# Side-chain changes in a nanobody designed against a DUF2267 protein

The target was a DUF2267 domain-containing protein from Candidatus Nomurabacteria, possibly a single domain of it. The site was a largely helical surface with both hydrophobic and charged side chains, and the binder was a 115-residue nanobody (VHH).

Target sequence: MRKNMKTIKENLVEMFELDKMPPEKAAETAERLGKLVFQAVLVRALPELSEKDFAEYEKIVGGQEGGEVIFKFLGEKVPDLEKIIAEEAESLRKELAGELTSV

Starting binder sequence: QVQLQESGGGLVQAGGSLRLSCAVSGILVSDAIMYWYRQAPGKQRELVAIIAADDRTNYADSAKGRFTISRDNTKNTVYLQMDNLKPEDTAVYYCNAFEGNVSYWGQGTQVTVSS

Structure prediction before any mutation:
């Protein structure tokens, strides 16, 4: 069975239609937006961790592991992580598209 | 290089307030996810509050409605305003920064809430 959870990158490709951009622009956009979504996801996900799981999270970040390791850990521990990622990617898409202002 | 220095702890009566500060050098708080967490004797460290680079915040259930995390980018400092303190808030409070996939830690400041 494959992973059930979409990654941050997969959500960005879908929400921002990055597969319809020139490759170099898509890569630049994915990197910039990925950082923003990752931080927003951490803000929502970390408070859901138990004290034990938060201690494990601290070990992971203290070991200077990459964002992929952090994301994988959160996916195992936070049941709604995929929803959180999708919501934060969509929120960012709306902010950048100016949907809060008609002009 | 990167240093986080907590201050503002102390002894306070229940119902009182304290404001913790975390002065940061070596990185910009405006680029980091900043955390407050605490550890009581014999317990594991627990998250208290988070503020992201875009100023989004979140809190542990134990802190909601009583604690406020904030940031002053011109002073490169993060704060934790703690109101309506309770004896169970007694702990060492730590500031932590996550920036560039590296975690940086402060040494902690003691908060003691007497009944």
């Amino acid at each position: 069975m494959r992973k059930n959870m979409k990654t941050i990158k997969e959500n960005l490709v879908e929400m921002f239609e990055l597969d319809k951009m020139p490759p170099e622009k898509a890569a630049e956009t994915a990197e910039r937006l990925g950082k923003l979504v990752f931080q927003a996801v951490l803000v929502r996900a970390l408070p859901e961790l138990s004290e034990k799981d938060f201690a494990e999270y601290e070990k992971i970040v203290g070991g200077q592991e990459g964002g992929e390791v952090i994301f994988k850990f959160l996916g195992e521990k936070v049941p709604d992580l995929e929803k959180i990622i999708a919501e934060e990617a969509e929120s960012l898409r709306k902010e950048l598209a100016g949907e809060l202002t008609s002009v | 290089q990167v240093q986080l220095q907590e201050s503002g702890g102390g002894l306070v009566q229940a119902g009182g307030s304290l404001r913790l500060s975390c002065a940061v050098s070596g990185i910009l708080v405006s680029d980091a996810i900043m955390y407050w967490y605490r550890q009581a004797p014999g317990k594991q460290r627990e998250l208290v509050a988070i503020i992201a680079a875009d100023d989004r915040t979140n809190y542990a259930d134990s802190a909601k409605g009583r604690f406020t995390i904030s940031r002053d980018n011109t002073k490169n400092t993060v704060y934790l305003q703690m109101d309506n303190l309770k004896p169970e808030d007694t702990a060492v409070y730590y500031c932590n920064a996550f920036e560039g996939n590296v975690s940086y830690w402060g040494q902690g400041t003691q908060v003691t809430v007497s009944s």

All structures and binding effects described here were predicted by computation, not measured in a laboratory. Residues are numbered sequentially along each chain, without an antibody numbering scheme. Each round altered the baseline, the best design up to that point, and was compared with it.

## 1. D31E and I33H

For the variant with D31E and I33H, both in CDR1, the interface was predicted to bind worse. Binder I33 had packed against target Q39 and L42, while D31 only grazed target K35 and Q39. The variant could not be placed reliably. A polar histidine may have suited L42 poorly, but the two changes were not separated.

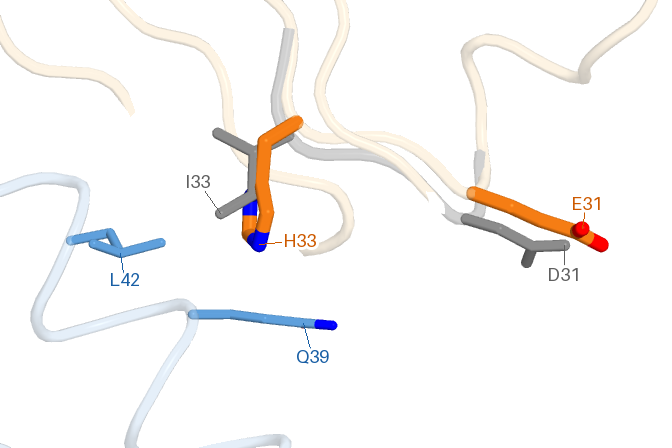
Binder changes I33H and D31E near target Q39 and L42, with old side chains in gray, new ones in orange and target residues in blue. These views use one predicted model apiece and draw its polar contacts as dashes; a bond that most other predictions lack is treated as absent in the text.

## 2. Y35S

In the model, Y35S in CDR1 rendered the binder no more or less sticky toward the target. The tyrosine had rested on target L46 and hydrogen-bonded to target Y57, whereas serine made no stable contact. Binder F98 gained packing on target L42, which may have offset the loss. The baseline kept Y35.

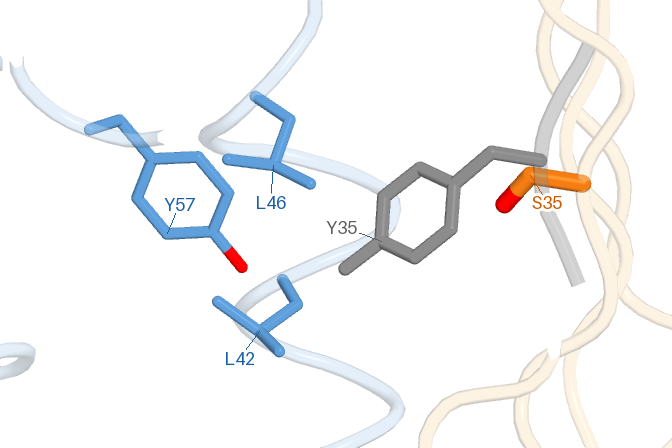
Y35S with target L42, L46 and Y57.

## 3. I33T

When I33T was made, predicted binding went down. The isoleucine's packing against target Q39 and L42 gave way to an uncertain binding mode. Threonine is also β-branched, but it is smaller and carries a hydroxyl, so the position probably needed more nonpolar surface.

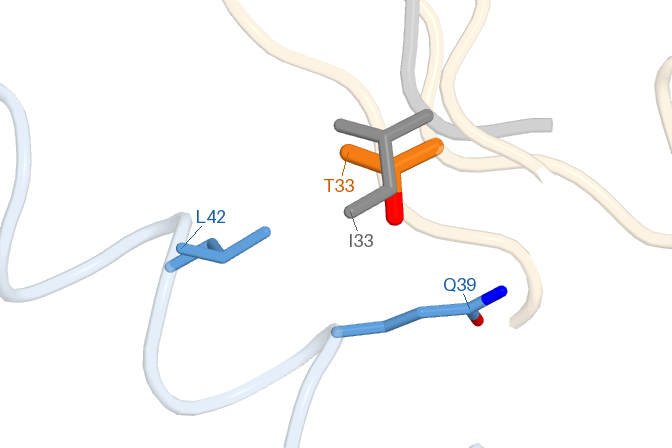
I33T with target Q39 and L42.

## 4. T57K

For the T57K variant, the modelled interface bound better, and it became the baseline. This CDR2 residue only brushed target V43, both as threonine and as lysine. Elsewhere, binder E99 gained a salt bridge to target K35, and binder R56 lost its packing on target A40. The lysine's own contacts did not explain the gain.

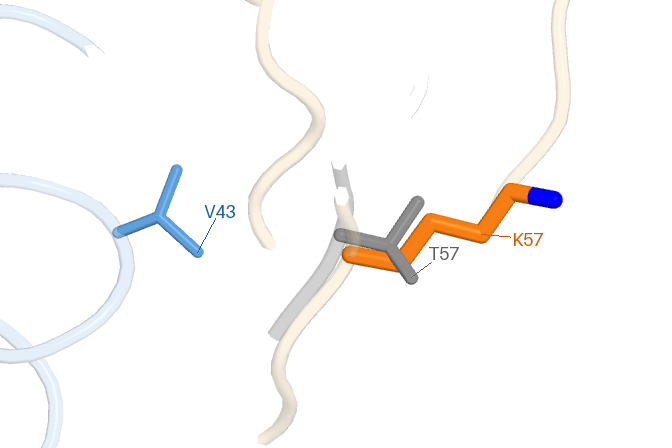
T57K with target V43.

## 5. Y35P

Y35P left the binder less sticky toward the target in the prediction. The tyrosine had packed on target L46, and the proline variant had no dependable placement. Since serine had been tolerated here, the likely cause was the backbone: proline restricts its geometry and removes an amide hydrogen that β-strands use for pairing.

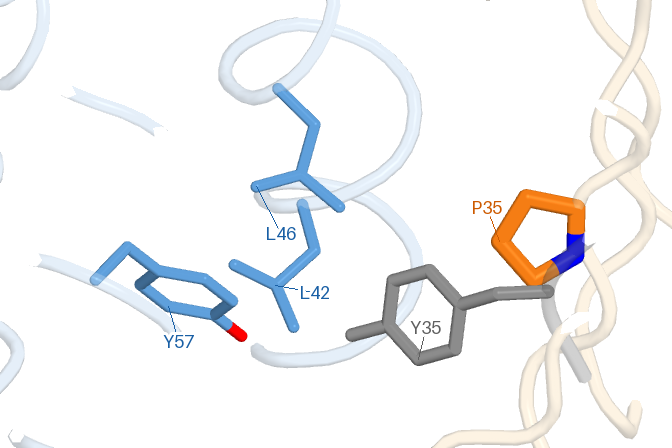
Y35P with target L42, L46 and Y57.

## 6. D54T and E99D

With D54T in CDR2 and E99D in CDR3, predicted binding went up, and both were carried forward. Binder T54 packed on target L36, where the aspartate had made no lasting contact, while the shorter D99 lost the salt bridge to target K35. Binder A52 and F98 gained packing on target Q39 and L42, respectively. The added packing may have outweighed the lost ion pair, although neither change was tested alone.

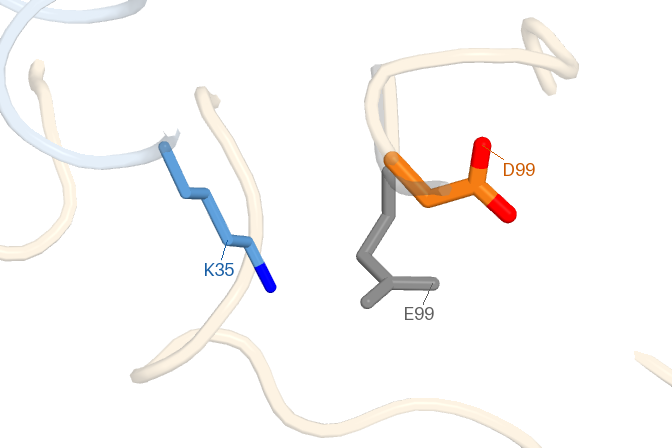
E99D with target K35.

## 7. N101G

For the N101G variant, computed binding at the interface was worse. The CDR3 asparagine had lightly touched target V61 and Q64, and glycine retained only the slight contact with Q64. Binder F98 came off target L42, although I50 gained packing there and D99 paired with target K35. Glycine may have loosened the loop, but these mixed shifts gave no clear explanation.

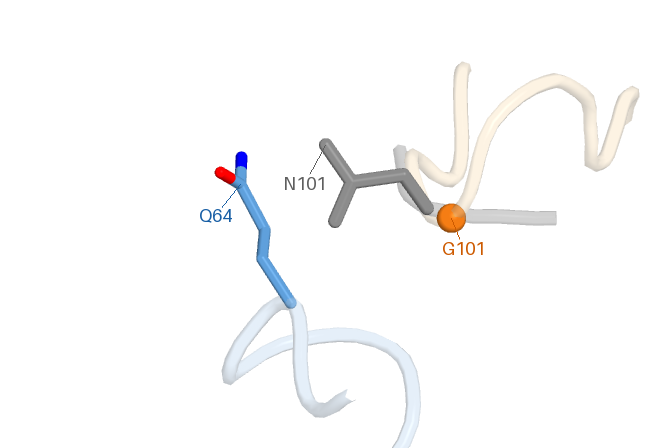
N101G with target Q64.

## 8. N101T

N101T made the modelled binder neither more nor less sticky, and N101 was retained. Threonine skimmed target V61 and Q64 just as asparagine had. A second small polar side chain evidently served equally well at this edge of the interface.

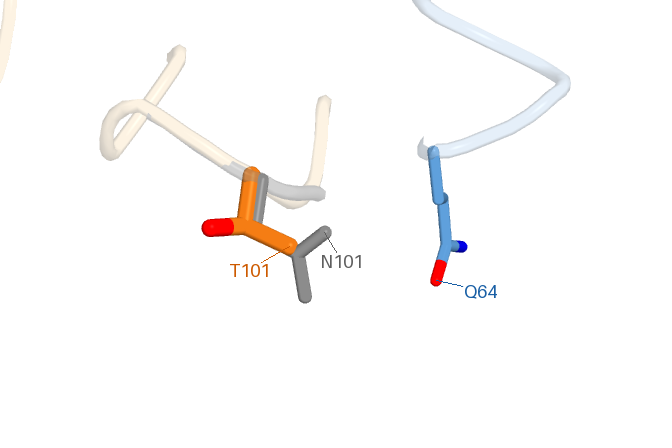
N101T with target Q64.

## 9. I33D

When I33D was introduced, predicted binding fell sharply. No reliable arrangement replaced the isoleucine's packing on target Q39 and L42. Burying a carboxylate against a leucine strips away water without supplying a partner charge, which may explain why aspartate fared worse than threonine.

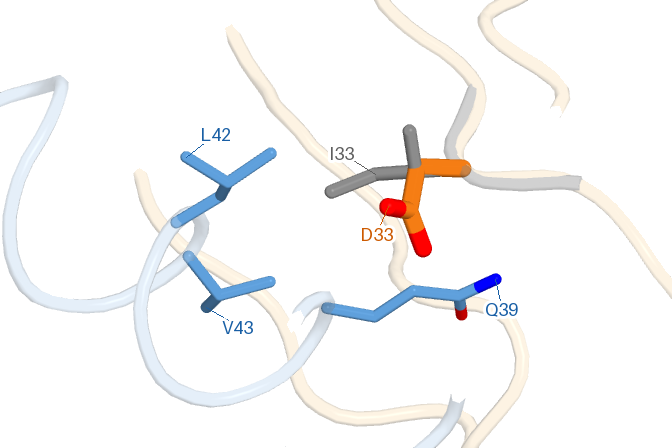
I33D with target Q39, L42 and V43, the variant overlaid on the earlier design's pose.

## 10. A32I and I33S

For the variant with A32I and I33S, the interface was predicted to bind far worse. Binder residue 32 barely reached target Q39 in either form, while S33 lost L42 and only grazed Q39. Binder D31 also lost a backbone hydrogen bond to Q39. Serine's small, polar side chain was the likelier cause given the earlier changes at 33, though A32I may have contributed.

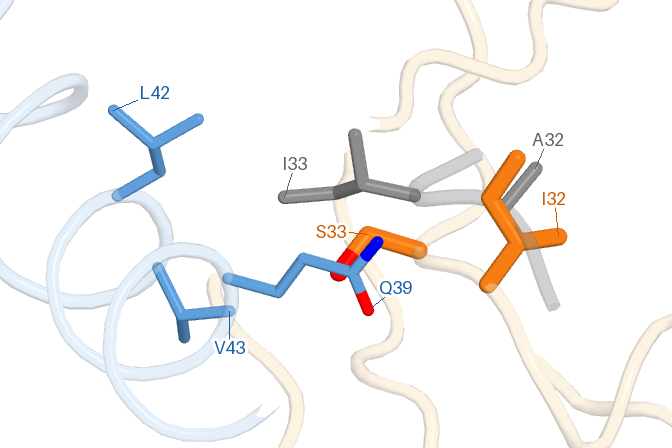
I33S and A32I with target Q39, L42 and V43.

## 11. N58M

In the prediction, N58M in CDR2 rendered the binder much less sticky. The asparagine had hydrogen-bonded to the backbone of target V43 while packing on V43 and P47, and the methionine variant could not be positioned with confidence. Methionine offers nonpolar surface but no equivalent donor, suggesting that the hydrogen bond helped fix the binder in place.

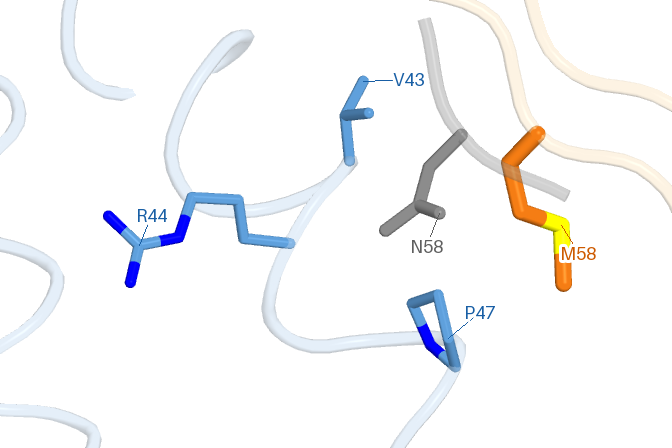
N58M with target V43, R44 and P47.

## 12. R56N and N58F

With R56N and N58F in CDR2, predicted binding dropped steeply. Binder residue 56 traded its salt bridge to target E88 for packing on V43. Binder F58 packed on target L46, P47 and F54 but lacked the hydrogen bond to the V43 backbone. The binder also shifted, taking I33 off target L42. New hydrophobic contacts apparently could not replace the two polar links, whose separate contributions remained unresolved.

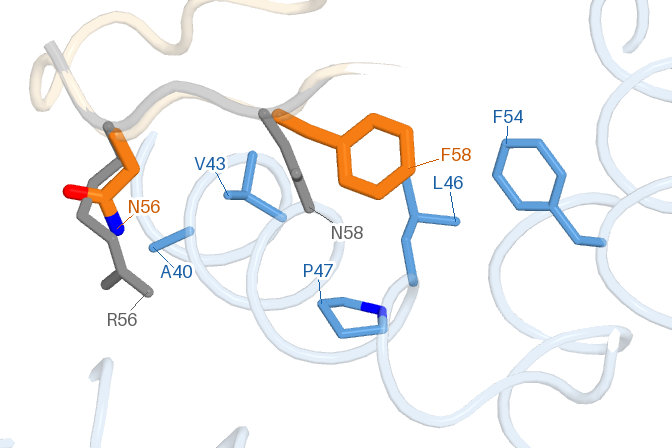
N58F and R56N with target A40, V43, L46, P47 and F54, the old binder overlaid on the new pose.

## 13. I33L

For the I33L variant, the computed interface bound better, and it became the baseline. Leucine packed on the same target residues, Q39 and L42. Binder Y35 moved its hydrogen bond from target Y57 to E58 and gained packing on F54, while binder I50 settled against target L46. Leucine keeps isoleucine's size and hydrophobicity but branches farther from the backbone, which may have let the surfaces fit more closely.

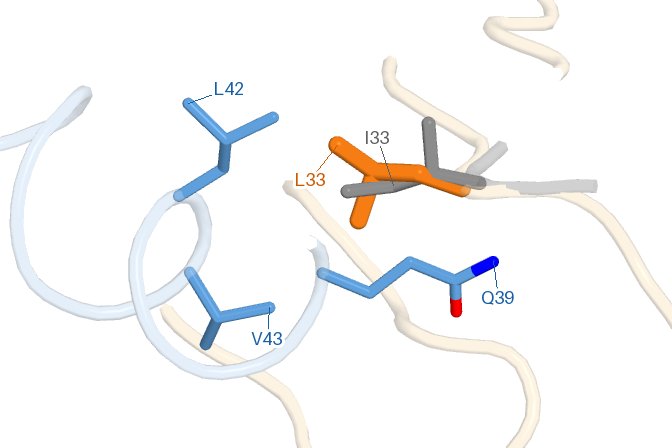
I33L with target Q39, L42 and V43.

## 14. Y35D and F98M

Y35D together with F98M in CDR3 left the binder about as sticky as before in the model, and neither was kept. Binder D35 gave up the tyrosine's contacts with target F54 and E58. Binder M98 still packed on target F38 and V61, but no longer on L42, and D99 gained a salt bridge to target K35. The result again suggested that Y35 was dispensable, and that methionine could cover much of the phenylalanine's patch.

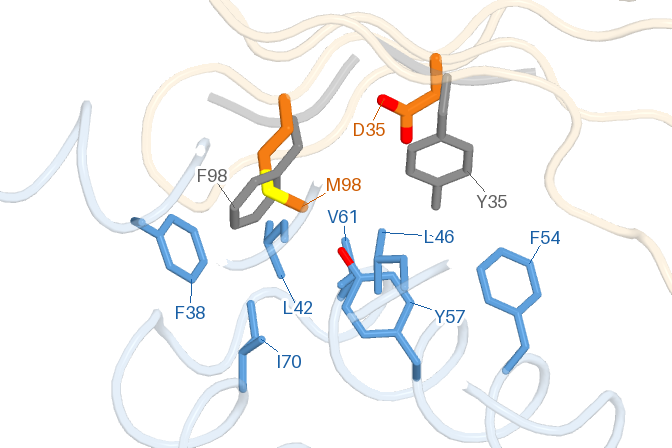
F98M and Y35D with target F38, L42, L46, F54, Y57, V61 and I70.

## 15. L33Y

When L33Y was made, predicted binding went down substantially. Leucine had fitted against target Q39 and L42, but the tyrosine variant yielded no trustworthy complex. The large, rigid ring and its hydroxyl probably exceeded what this space could accommodate.

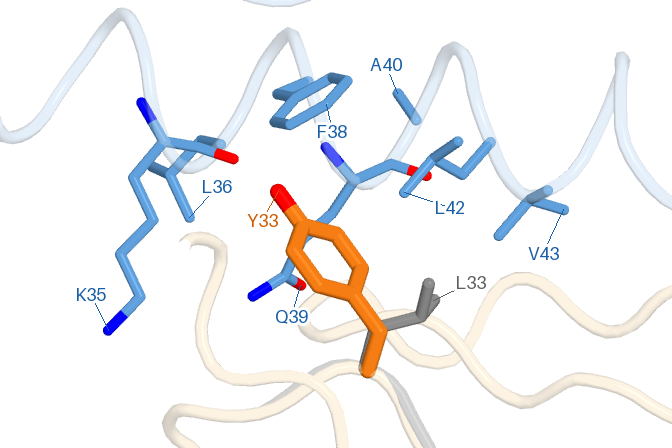
L33Y with target K35, L36, F38, Q39, A40, L42 and V43, the variant overlaid on the earlier design's pose.

## 16. A52G

For the A52G variant, the modelled interface bound no differently, so A52 stayed. This CDR2 position made only marginal contact with target Q39 and V43 either way, suggesting that the methyl group added little. Binder R56 gained a hydrogen bond to target S91 and a salt bridge to E95, without a net benefit.

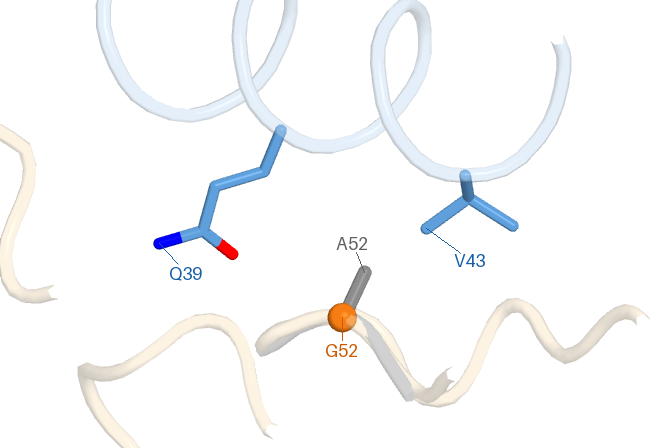
A52G with target Q39 and V43.

## 17. D99E and N101G

D99E with N101G made no appreciable difference to predicted stickiness, and the baseline stood. The longer binder E99 formed a salt bridge with target K35, which D99 had scarcely reached. Binder residue 101 had no steady contact before or after, and F98 again left target L42. The salt bridge may have offset a cost from glycine, but the baseline had changed since N101G was tested alone.

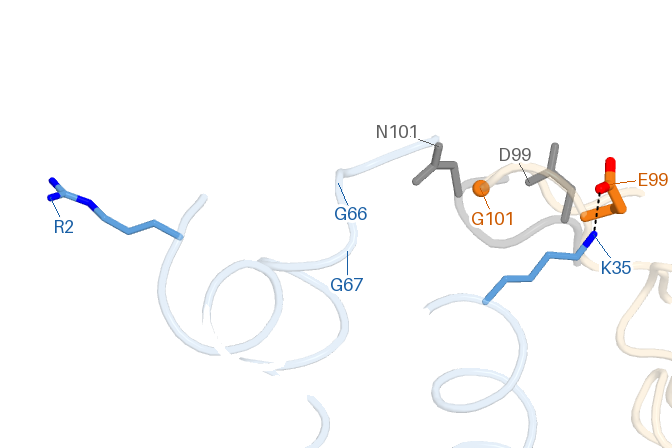
D99E and N101G with target R2, K35, G66 and G67.

## 18. D31I and S103A

With D31I in CDR1 and S103A in CDR3, predicted binding went up, and both were kept. Binder residue 31 retained its backbone hydrogen bond to target Q39, and residue 103 still only brushed target V61. Removing polar groups from the rim may have lowered the cost of shedding water, but the contacts neither explained the gain nor assigned it to one change.

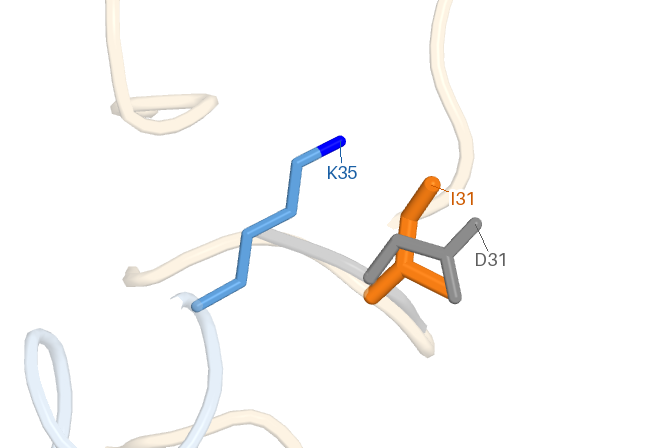
D31I with target K35.

## The best design and what the target favored

The round 18 design was the best overall. It carried D31I, I33L, D54T, T57K, E99D and S103A, had a confidently modelled interface, and was predicted to bind far better than the starting design.

Final binder sequence: QVQLQESGGGLVQAGGSLRLSCAVSGILVSIALMYWYRQAPGKQRELVAIIAATDRKNYADSAKGRFTISRDNTKNTVYLQMDNLKPEDTAVYYCNAFDGNVAYWGQGTQVTVSS

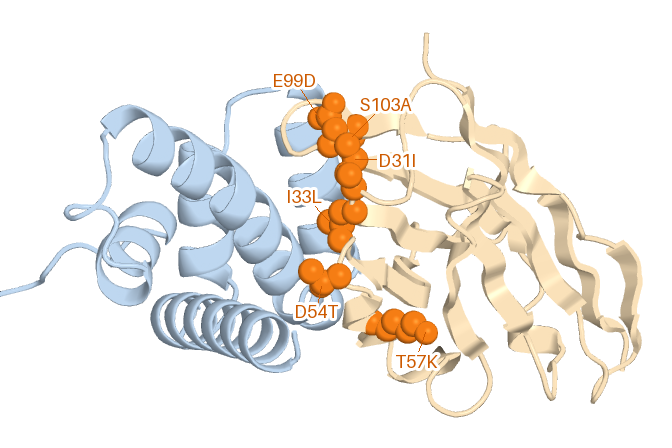
The final complex, with the target in pale blue, the binder in pale orange and side chains that differ from the start as orange spheres.

The predictions favored a medium-sized aliphatic side chain at binder position 33, ideally leucine, against target Q39 and L42. They also favored keeping binder N58, which hydrogen-bonded to the backbone of target V43. Around these positions, binder L47, I50 and F98 covered the hydrophobic surface formed by target F38, L42, V43, L46, P47, F54 and V61. Binder R45 and R56 supplied positive charges for target E58 and E88, although neither was changed on its own.

The rim was more permissive. The favored design had lysine at binder position 57, threonine at 54 and nonpolar residues at 31 and 103, with only the lysine's benefit isolated. A salt bridge from binder position 99 to target K35 did not track with predicted binding, and Y35 was replaceable despite its contacts. The predictions argued against polar, charged or aromatic residues at binder position 33, bulky hydrophobic replacements for N58, proline at 35 and, less firmly, glycine at 101.